Improving a designed minibinder against a DUF507 family protein

The target is a DUF507 family protein, with this sequence: MSCYFRHIKGILNEAGIEVTPGNKKEIDQAIHQIVEVAYKDCPHTWKKLRQQIIGDEQKKQDLVRRLQDALR

The starting binder is: PREKVEILKNLLANKEYEKFLKFLINFLKEIRDGFSEREQDDIDDVRDDAIAFLKYYLDNLGDPEAEMDTRSFAIDAIEFLERLLA

Predicted complex (target, then binder):
């Protein structure tokens, strides 16, 4: 379990990403990299994520696109 | 092992987050080898998060946001343990 995954289920769904036991670590690493937080640091990753997605639909859509690109 | 989950619940109820995280880290290490490889991966993931939260909490003593984030994690960790041990 990553401490922030429950908060971003909607974003993962928009990106077409299904979290499985086999890809959970890859998703976590990609998100750390996107928000520029050294792996593994879930409290700082979540802090950066919520700063980007709260109140900013364009940044949220940019996050979706970057996740799609990282996990292709 | 259920007795130790009750100890964790009491630590959470008393807002003793440092003790909670330290106890949780040791408890997960203790029980890990008794589970499947899939469950071990989940245990290791929660343990890594707990270690990160211990540092985060201690670095930000007195910060209500850090306390709230740590409390939220502690609740999630107990839910994880209850499912794991069910």
């Amino acid at each position: 379990m990553s401490c922030y995954f429950r908060h971003i289920k909607g974003i993962l769904n928009e990106a077409g990403i299904e979290v499985t036991p086999g890809n959970k670590k890859e998703i976590d690493q990609a998100i750390h990299q996107i928000v520029e937080v050294a792996y593994k640091d879930c409290p700082h990753t979540w802090k950066k994520l919520r700063q980007q997605i709260i109140g900013d639909e364009q940044k949220k859509q940019d996050l979706v696109r970057r996740l799609q690109d990282a996990l292709r | 092992p259920r007795e130790k989950v009750e100890i964790l619940k009491n630590l959470l109820a008393n807002k003793e987050y440092e003790k909670f995280l330290k106890f949780l880290i040791n408890f997960l290490k203790e029980i890990r080898d008794g589970f499947s490889e899939r469950e071990q991966d989940d245990i290791d993931d929660v343990r890594d998060d707990a270690i990160a939260f211990l540092k985060y909490y201690l670095d930000n003593l007195g910060d209500p946001e850090a306390e709230m984030d740590t409390r939220s994690f502690a609740i999630d960790a107990i839910e994880f343990l209850e499912r794991l041990l069910a």

All structures and outcomes here come from computer prediction, and none has been measured.

The first step is F53→H, at a phenylalanine that rests against target residues C3, C42 and P43. The variant is predicted to perform about like the starting design, so the change is dropped. Histidine keeps target C3 and P43 but leaves C42, and binder D42 loses its salt bridge to target K24. A smaller, more polar ring can apparently do much of the same job.

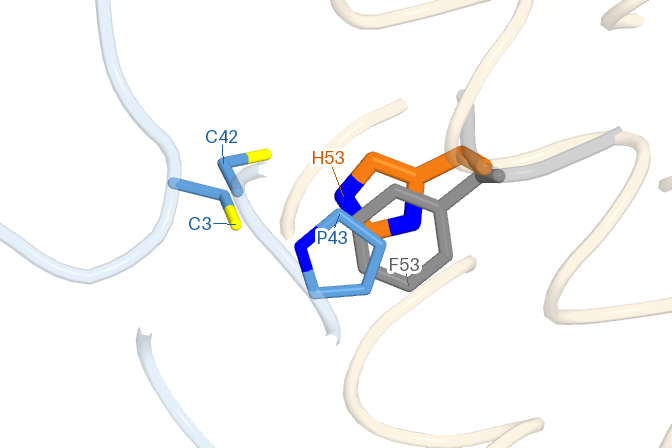
F53→H beside target C3, C42 and P43, with the old side chain in gray, the new one in orange and target residues in blue. These views use one predicted model apiece and draw its polar contacts as dashes; some don't hold up in repeat predictions, and the text doesn't count them.

The next step pairs D33→K in helix 2 with E67→D in helix 4, neither in steady contact with the target. Predicted binding is essentially unchanged, and the starting design stays. The new residues also lie clear of the target, which probably explains why even a charge reversal matters so little.

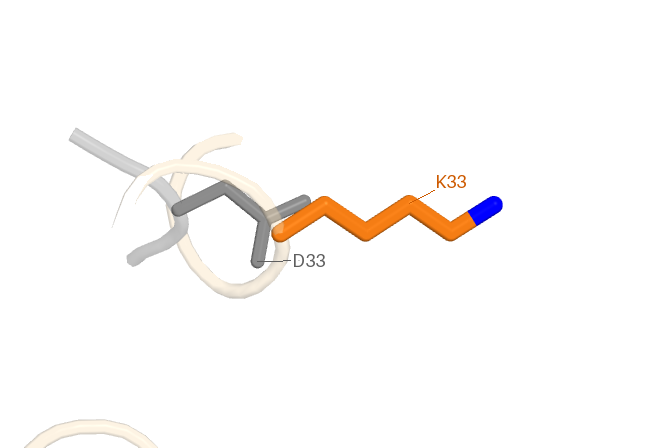
D33→K, with no target residue near enough to draw.

D45→F is then combined with F53→H. In helix 3, D45 touches target M1, hydrogen-bonds to its backbone and forms a salt bridge with target K40, while lying near the like-charged target D28. Modelled affinity is about the same, and neither change is kept. F45 lies against target S2, K24, K25, D28 and K40, while H53 touches only target P43. The new packing may offset the lost polar bonds.

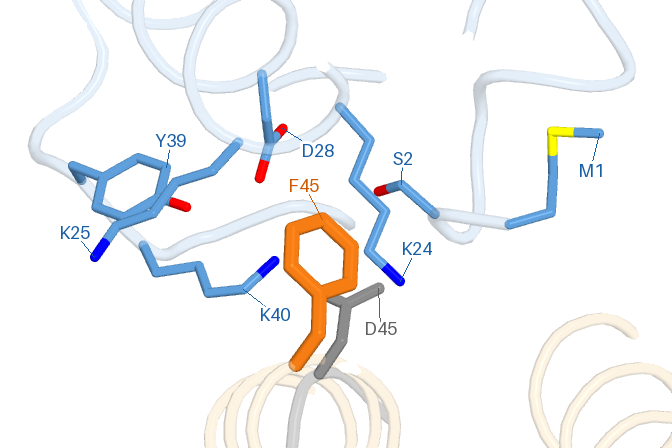
D45→F among target M1, S2, K24, K25, D28, Y39 and K40.

R38→I and D49→I follow, both in helix 3. R38 grazes target P21, while D49 pairs with target K40 and sits against target C42. This variant is predicted to engage the target far less strongly than the starting design, and is discarded. It cannot be placed reliably, so there are no new contacts to read. Losing a polar group at 49 may be responsible, but the changes are not separated.

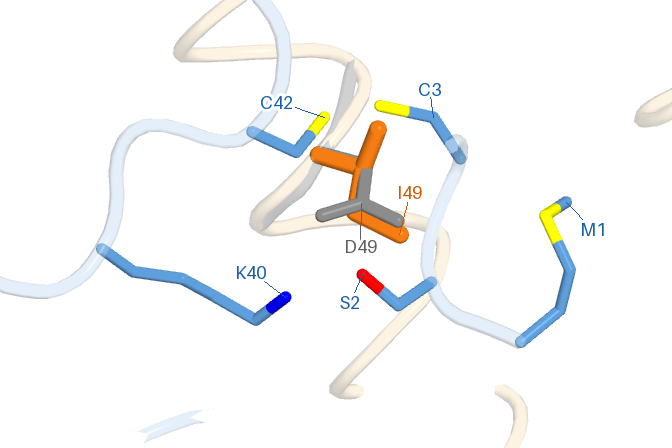
D49→I, laid onto the earlier design's pose, near target M1, S2, C3, K40 and C42.

The following step makes V46→A, at a helix 3 valine that just brushes target M1, and D49→N, at the aspartate paired with target K40. The variant is predicted to outperform the starting design and becomes the best design so far. N49 trades the salt bridge for a hydrogen bond to the backbone of target M1 and stays against target C42. Binder A46, F73 and F80 now pack around M1, while D45 and D76 stop doing so, and F73 also reaches target C3. The smaller alanine plausibly lets the methionine settle into a more hydrophobic pocket, with the asparagine holding its backbone.

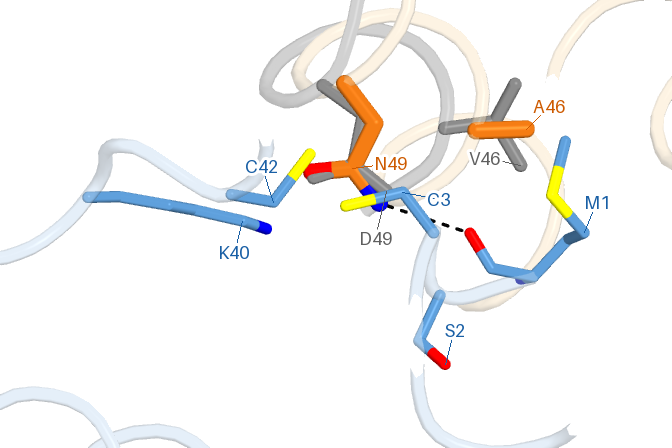
D49→N and V46→A beside target M1, S2, C3, K40 and C42.

On this new base come D45→T and Y56→K. D45 bonds to the target's M1 backbone and K40, and Y56, further along helix 3, covers target P43 and H44. Computed binding is severely impaired, and the pair is dropped. No dependable complex emerges. Replacing an acid and adding a lysine may both suit this positively charged site poorly, and the tyrosine's broad ring is gone too.

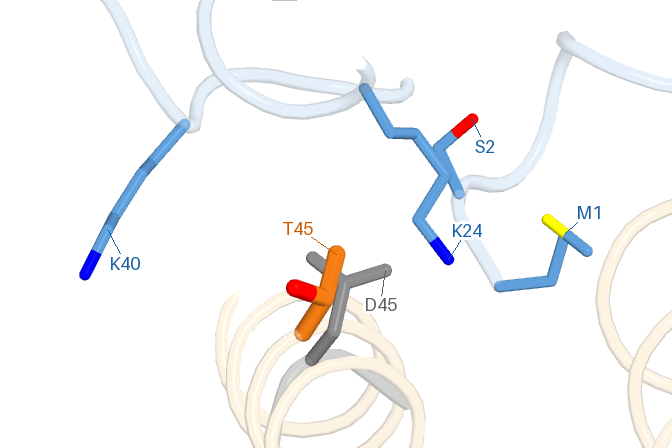
D45→T near target M1, S2, K24 and K40.

D76→E lengthens a helix 4 acid that lies against target R6 and forms a salt bridge with it. Expected affinity is about the same, so D76 stays. Glutamate makes the same contacts, suggesting that the flexible arginine accommodates either length.

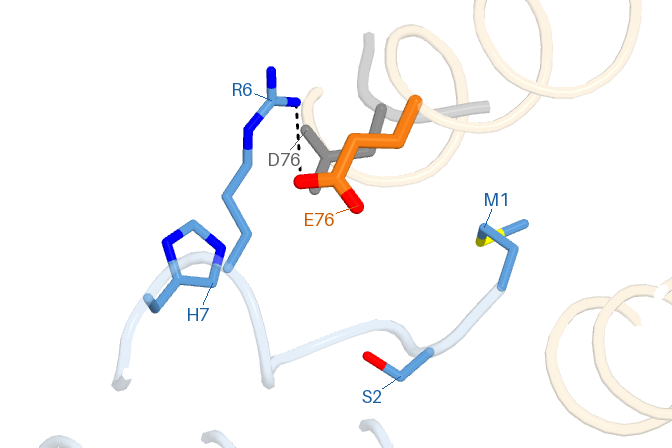
D76→E with target M1, S2, R6 and H7.

F53→I and F73→I replace the helix 3 ring on target C3, C42 and P43 and the helix 4 ring on target M1 and C3. The variant is modelled as engaging far less strongly than the best design so far, and both phenylalanines stay. Its position on the target is uncertain. Isoleucine is also hydrophobic, so the shape or reach of a ring probably matters at one or both sites.

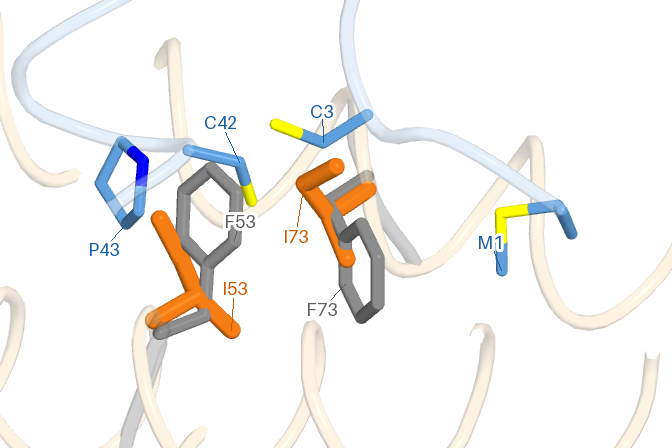
F73→I and F53→I, laid onto the earlier design's pose, with target M1, C3, C42 and P43.

Next, R38→D replaces the arginine resting on target P21, and A46→V restores valine beside target M1. The binder is predicted to underperform the best design so far and is set aside. D38 has no lasting contact. V46 still touches M1, but binder F80 loses that methionine and F73 loses target C3. Valine may crowd the pocket, although the lost proline contact could also contribute.

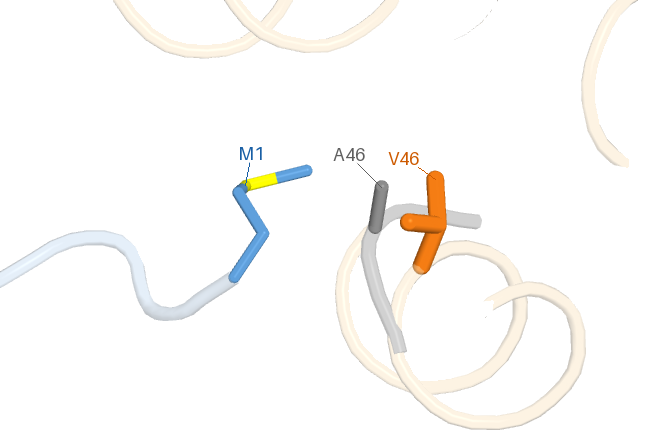
A46→V next to target M1.

E65→D shortens a helix 4 glutamate that lies along target R50 in a salt bridge. Predicted binding is about unchanged, and E65 is retained. The aspartate scarcely reaches R50, so this bridge seems dispensable, perhaps because binder D69 also pairs with that arginine.

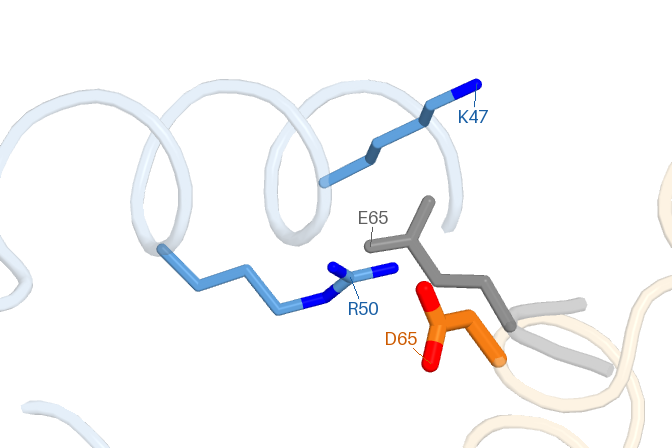
E65→D near target K47 and R50.

Y56→Q, F73→W and D76→T come together, at residues touching target P43 and H44, M1 and C3, and R6, respectively. Computed affinity is much lower, and none is kept. The prediction gives no trustworthy arrangement. A lost ring, an oversized ring and a lost charge are all plausible causes, and this step cannot distinguish them.

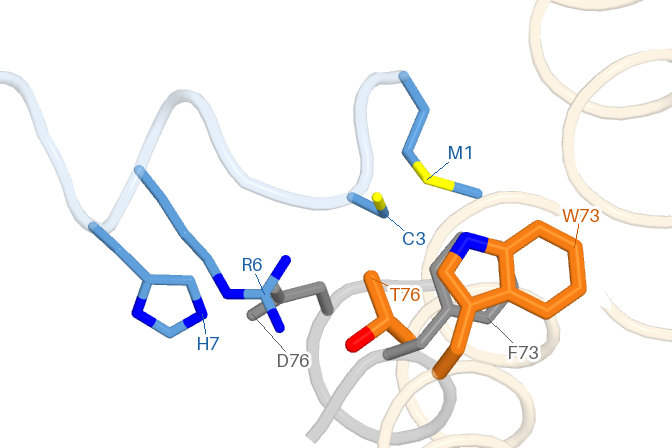
F73→W and D76→T with target M1, C3, R6 and H7.

S72→M and R83→E both fall in helix 4, where S72 skims target H7 and R83 has no steady partner. The variant is predicted to engage the target more strongly and becomes the best design so far. M72 packs against target H7 and W46, and E83 forms a salt bridge with target R6. Binder N49 also gains target C3, D69 gains target W46, and D76 hydrogen-bonds to target H7. Methionine likely fills space that serine left empty, while glutamate complements the target's charge; either or both could explain the gain.

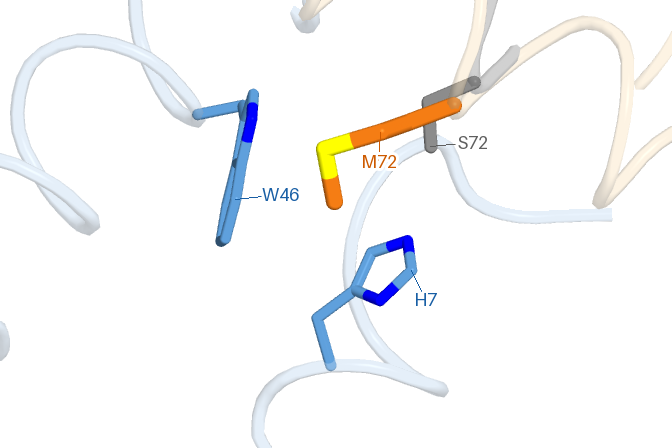
S72→M beside target H7 and W46.

A46→V is now made alone, at the alanine packed against target M1. In the prediction, the binder falls far short of the best design so far, so alanine stays. Valine hardly touches M1, binder D42 and N49 lose their hydrogen bonds to its backbone, and F73 loses contact with it. This isolates position 46: the bulkier, branched side chain appears to keep the target's first residue from seating properly.

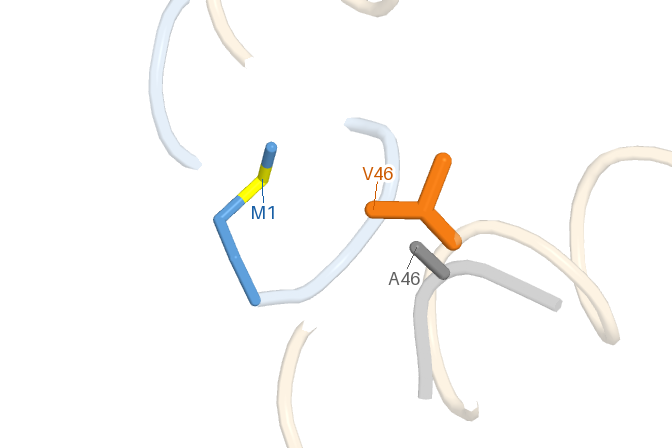
A46→V and target M1.

F53→N and F80→I alter the ring on target C3, C42 and P43 and a helix 4 ring on target M1. Modelled binding is impaired, and both changes are dropped. N53 keeps only target P43, I80 still touches target M1, and binder D42 loses its backbone hydrogen bond to M1. Reduced coverage of the target cysteines is a likely cause, though I80 may share the cost.

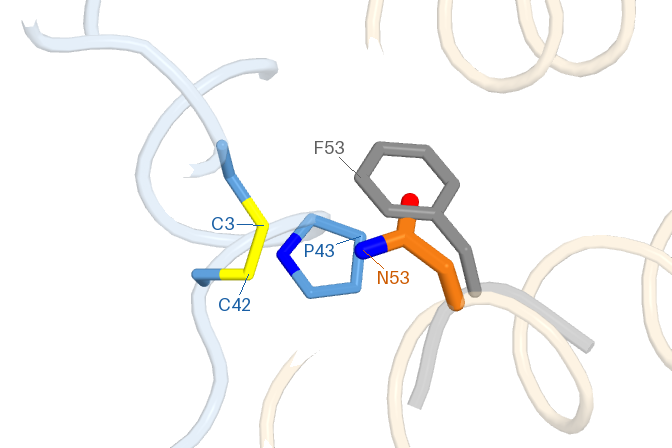
F53→N with target C3, C42 and P43.

D42→R is paired with F73→N. In helix 3, D42 forms a salt bridge with target K24 and a backbone hydrogen bond with target M1, while F73 touches target M1 and C3. Predicted affinity is far lower, and the variant is discarded. With no reliable placement, chemistry can only suggest that arginine repels K24, that asparagine makes a poor wall for the methionine pocket, or both.

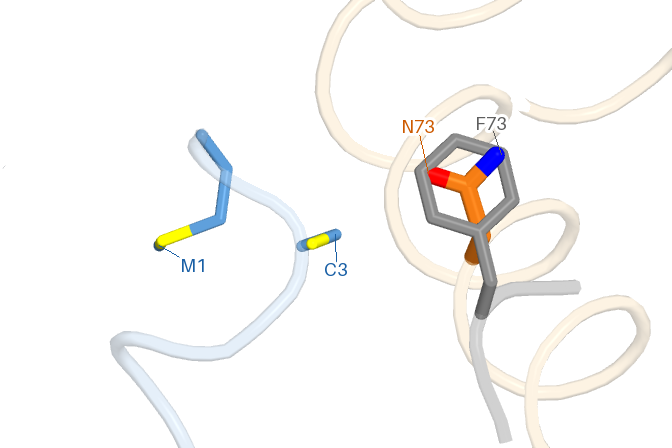
F73→N near target M1 and C3.

Y56→T changes only the tyrosine lying over target P43 and H44. The variant is expected to engage less strongly than the best design so far, so Y56 stays. Threonine keeps P43 but misses H44; binder N49 also loses target C3, and F53 loses target C42. Although binder D45 gains a hydrogen bond to the backbone of target S2, the larger ring seems to seat this end of the helix better.

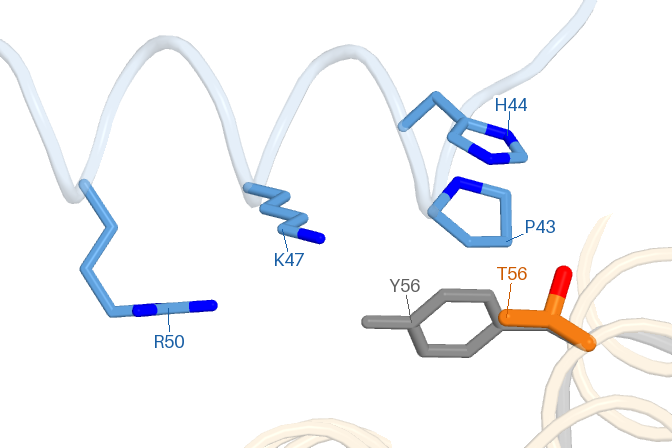
Y56→T with target P43, H44, K47 and R50.

Another step combines R38→L, D45→G and E79→H. R38 rests on target P21, D45 bonds to the target's M1 backbone and K40, and E79 in helix 4 pairs with target R6. The binder is predicted to underperform by a wide margin and is dropped. L38 keeps the proline contact, G45 only brushes target M1, and H79 touches and hydrogen-bonds to R6 without a salt bridge. Binder D42 loses its backbone bond to M1. Lost charge pairs and glycine's tendency to loosen helices may both contribute.

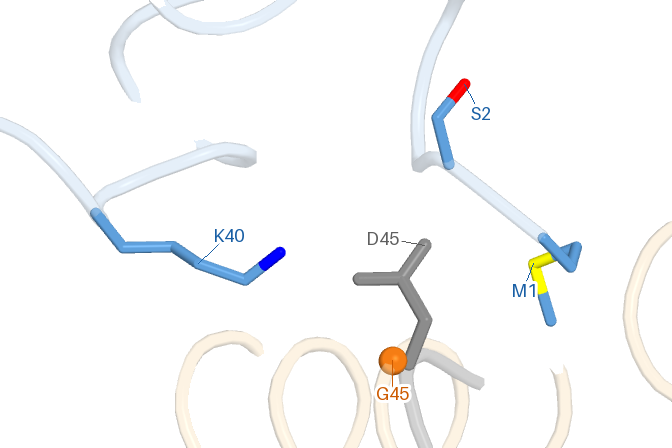
D45→G near target M1, S2 and K40.

R38→E reverses the charge of the residue on target P21. Predicted binding is improved, and this becomes the best design so far. Glutamate rests on the same proline, so the contacts do not explain the gain. Negative charge may suit this lysine- and arginine-rich site; the earlier aspartate here lost P21 and was accompanied by A46→V.

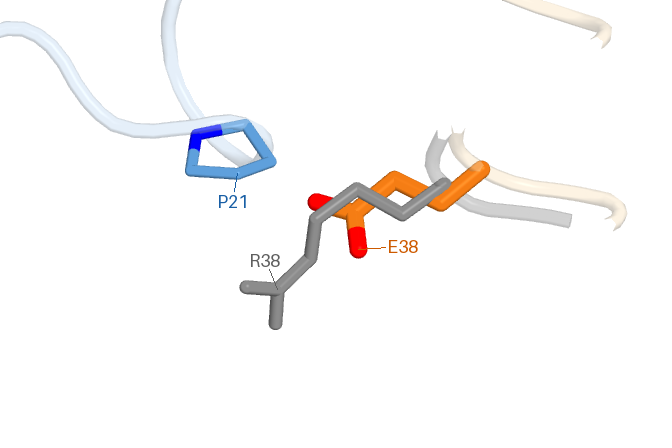
R38→E beside target P21.

A13→E in helix 1, S36→N in a loop and I75→S in helix 4 all replace residues without steady target contacts. The variant is computed to engage the target more strongly than the best design so far, and all three are carried forward. The new residues make no steady contact either, though binder M68 now lies against target R50. The effect may be indirect, and no single change can be credited.

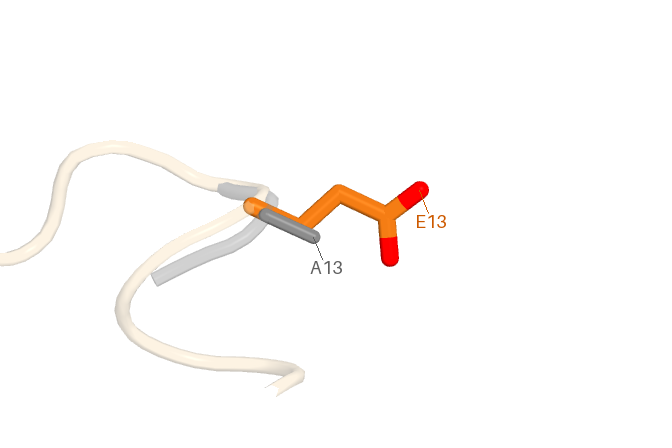
A13→E, with no target residue close enough to show.

This variant is the best overall, with a confidently modelled interface and far better predicted binding than the start. It carries A13→E, S36→N, R38→E, V46→A, D49→N, S72→M, I75→S and R83→E.

Its sequence is: PREKVEILKNLLENKEYEKFLKFLINFLKEIRDGFNEEEQDDIDDARDNAIAFLKYYLDNLGDPEAEMDTRMFASDAIEFLEELLA

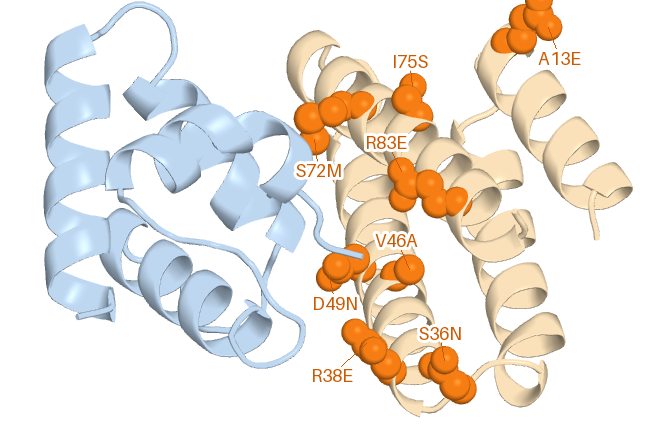
The whole final complex, with the target in pale blue, the binder in pale orange and side chains that differ from the start as orange spheres.

The predictions favor a binder whose helices 3 and 4 enclose target M1. That means a small alanine at 46, phenylalanines at 73 and 80 against the methionine, and hydrogen bonds to its backbone from D45, N49 and the backbone of D42. Beside this pocket, they favor a ring at 53 over target C3, C42 and P43, and tyrosine at 56 over target P43 and H44. A long nonpolar side chain at 72 covers target H7 and W46, although its benefit appears only together with E83.

Around this core, the predictions favor acids facing the target's positive charges: binder D42 toward K24, D45 toward K40, E65 and D69 toward R50, and E79 and E83 toward R6, along with glutamate at 38. There is some latitude, since either acid serves at 65 and 76, and the starting design tolerates histidine at 53, with or without phenylalanine at 45.

The clearest things to avoid are valine at 46 and threonine at 56, each of which lowers predicted binding alone. Combinations that replace F73, put a non-aromatic residue at 53 or 56, or place arginine at 42, glycine or threonine at 45 or isoleucine at 49 are also disfavored, though each change's share remains unknown.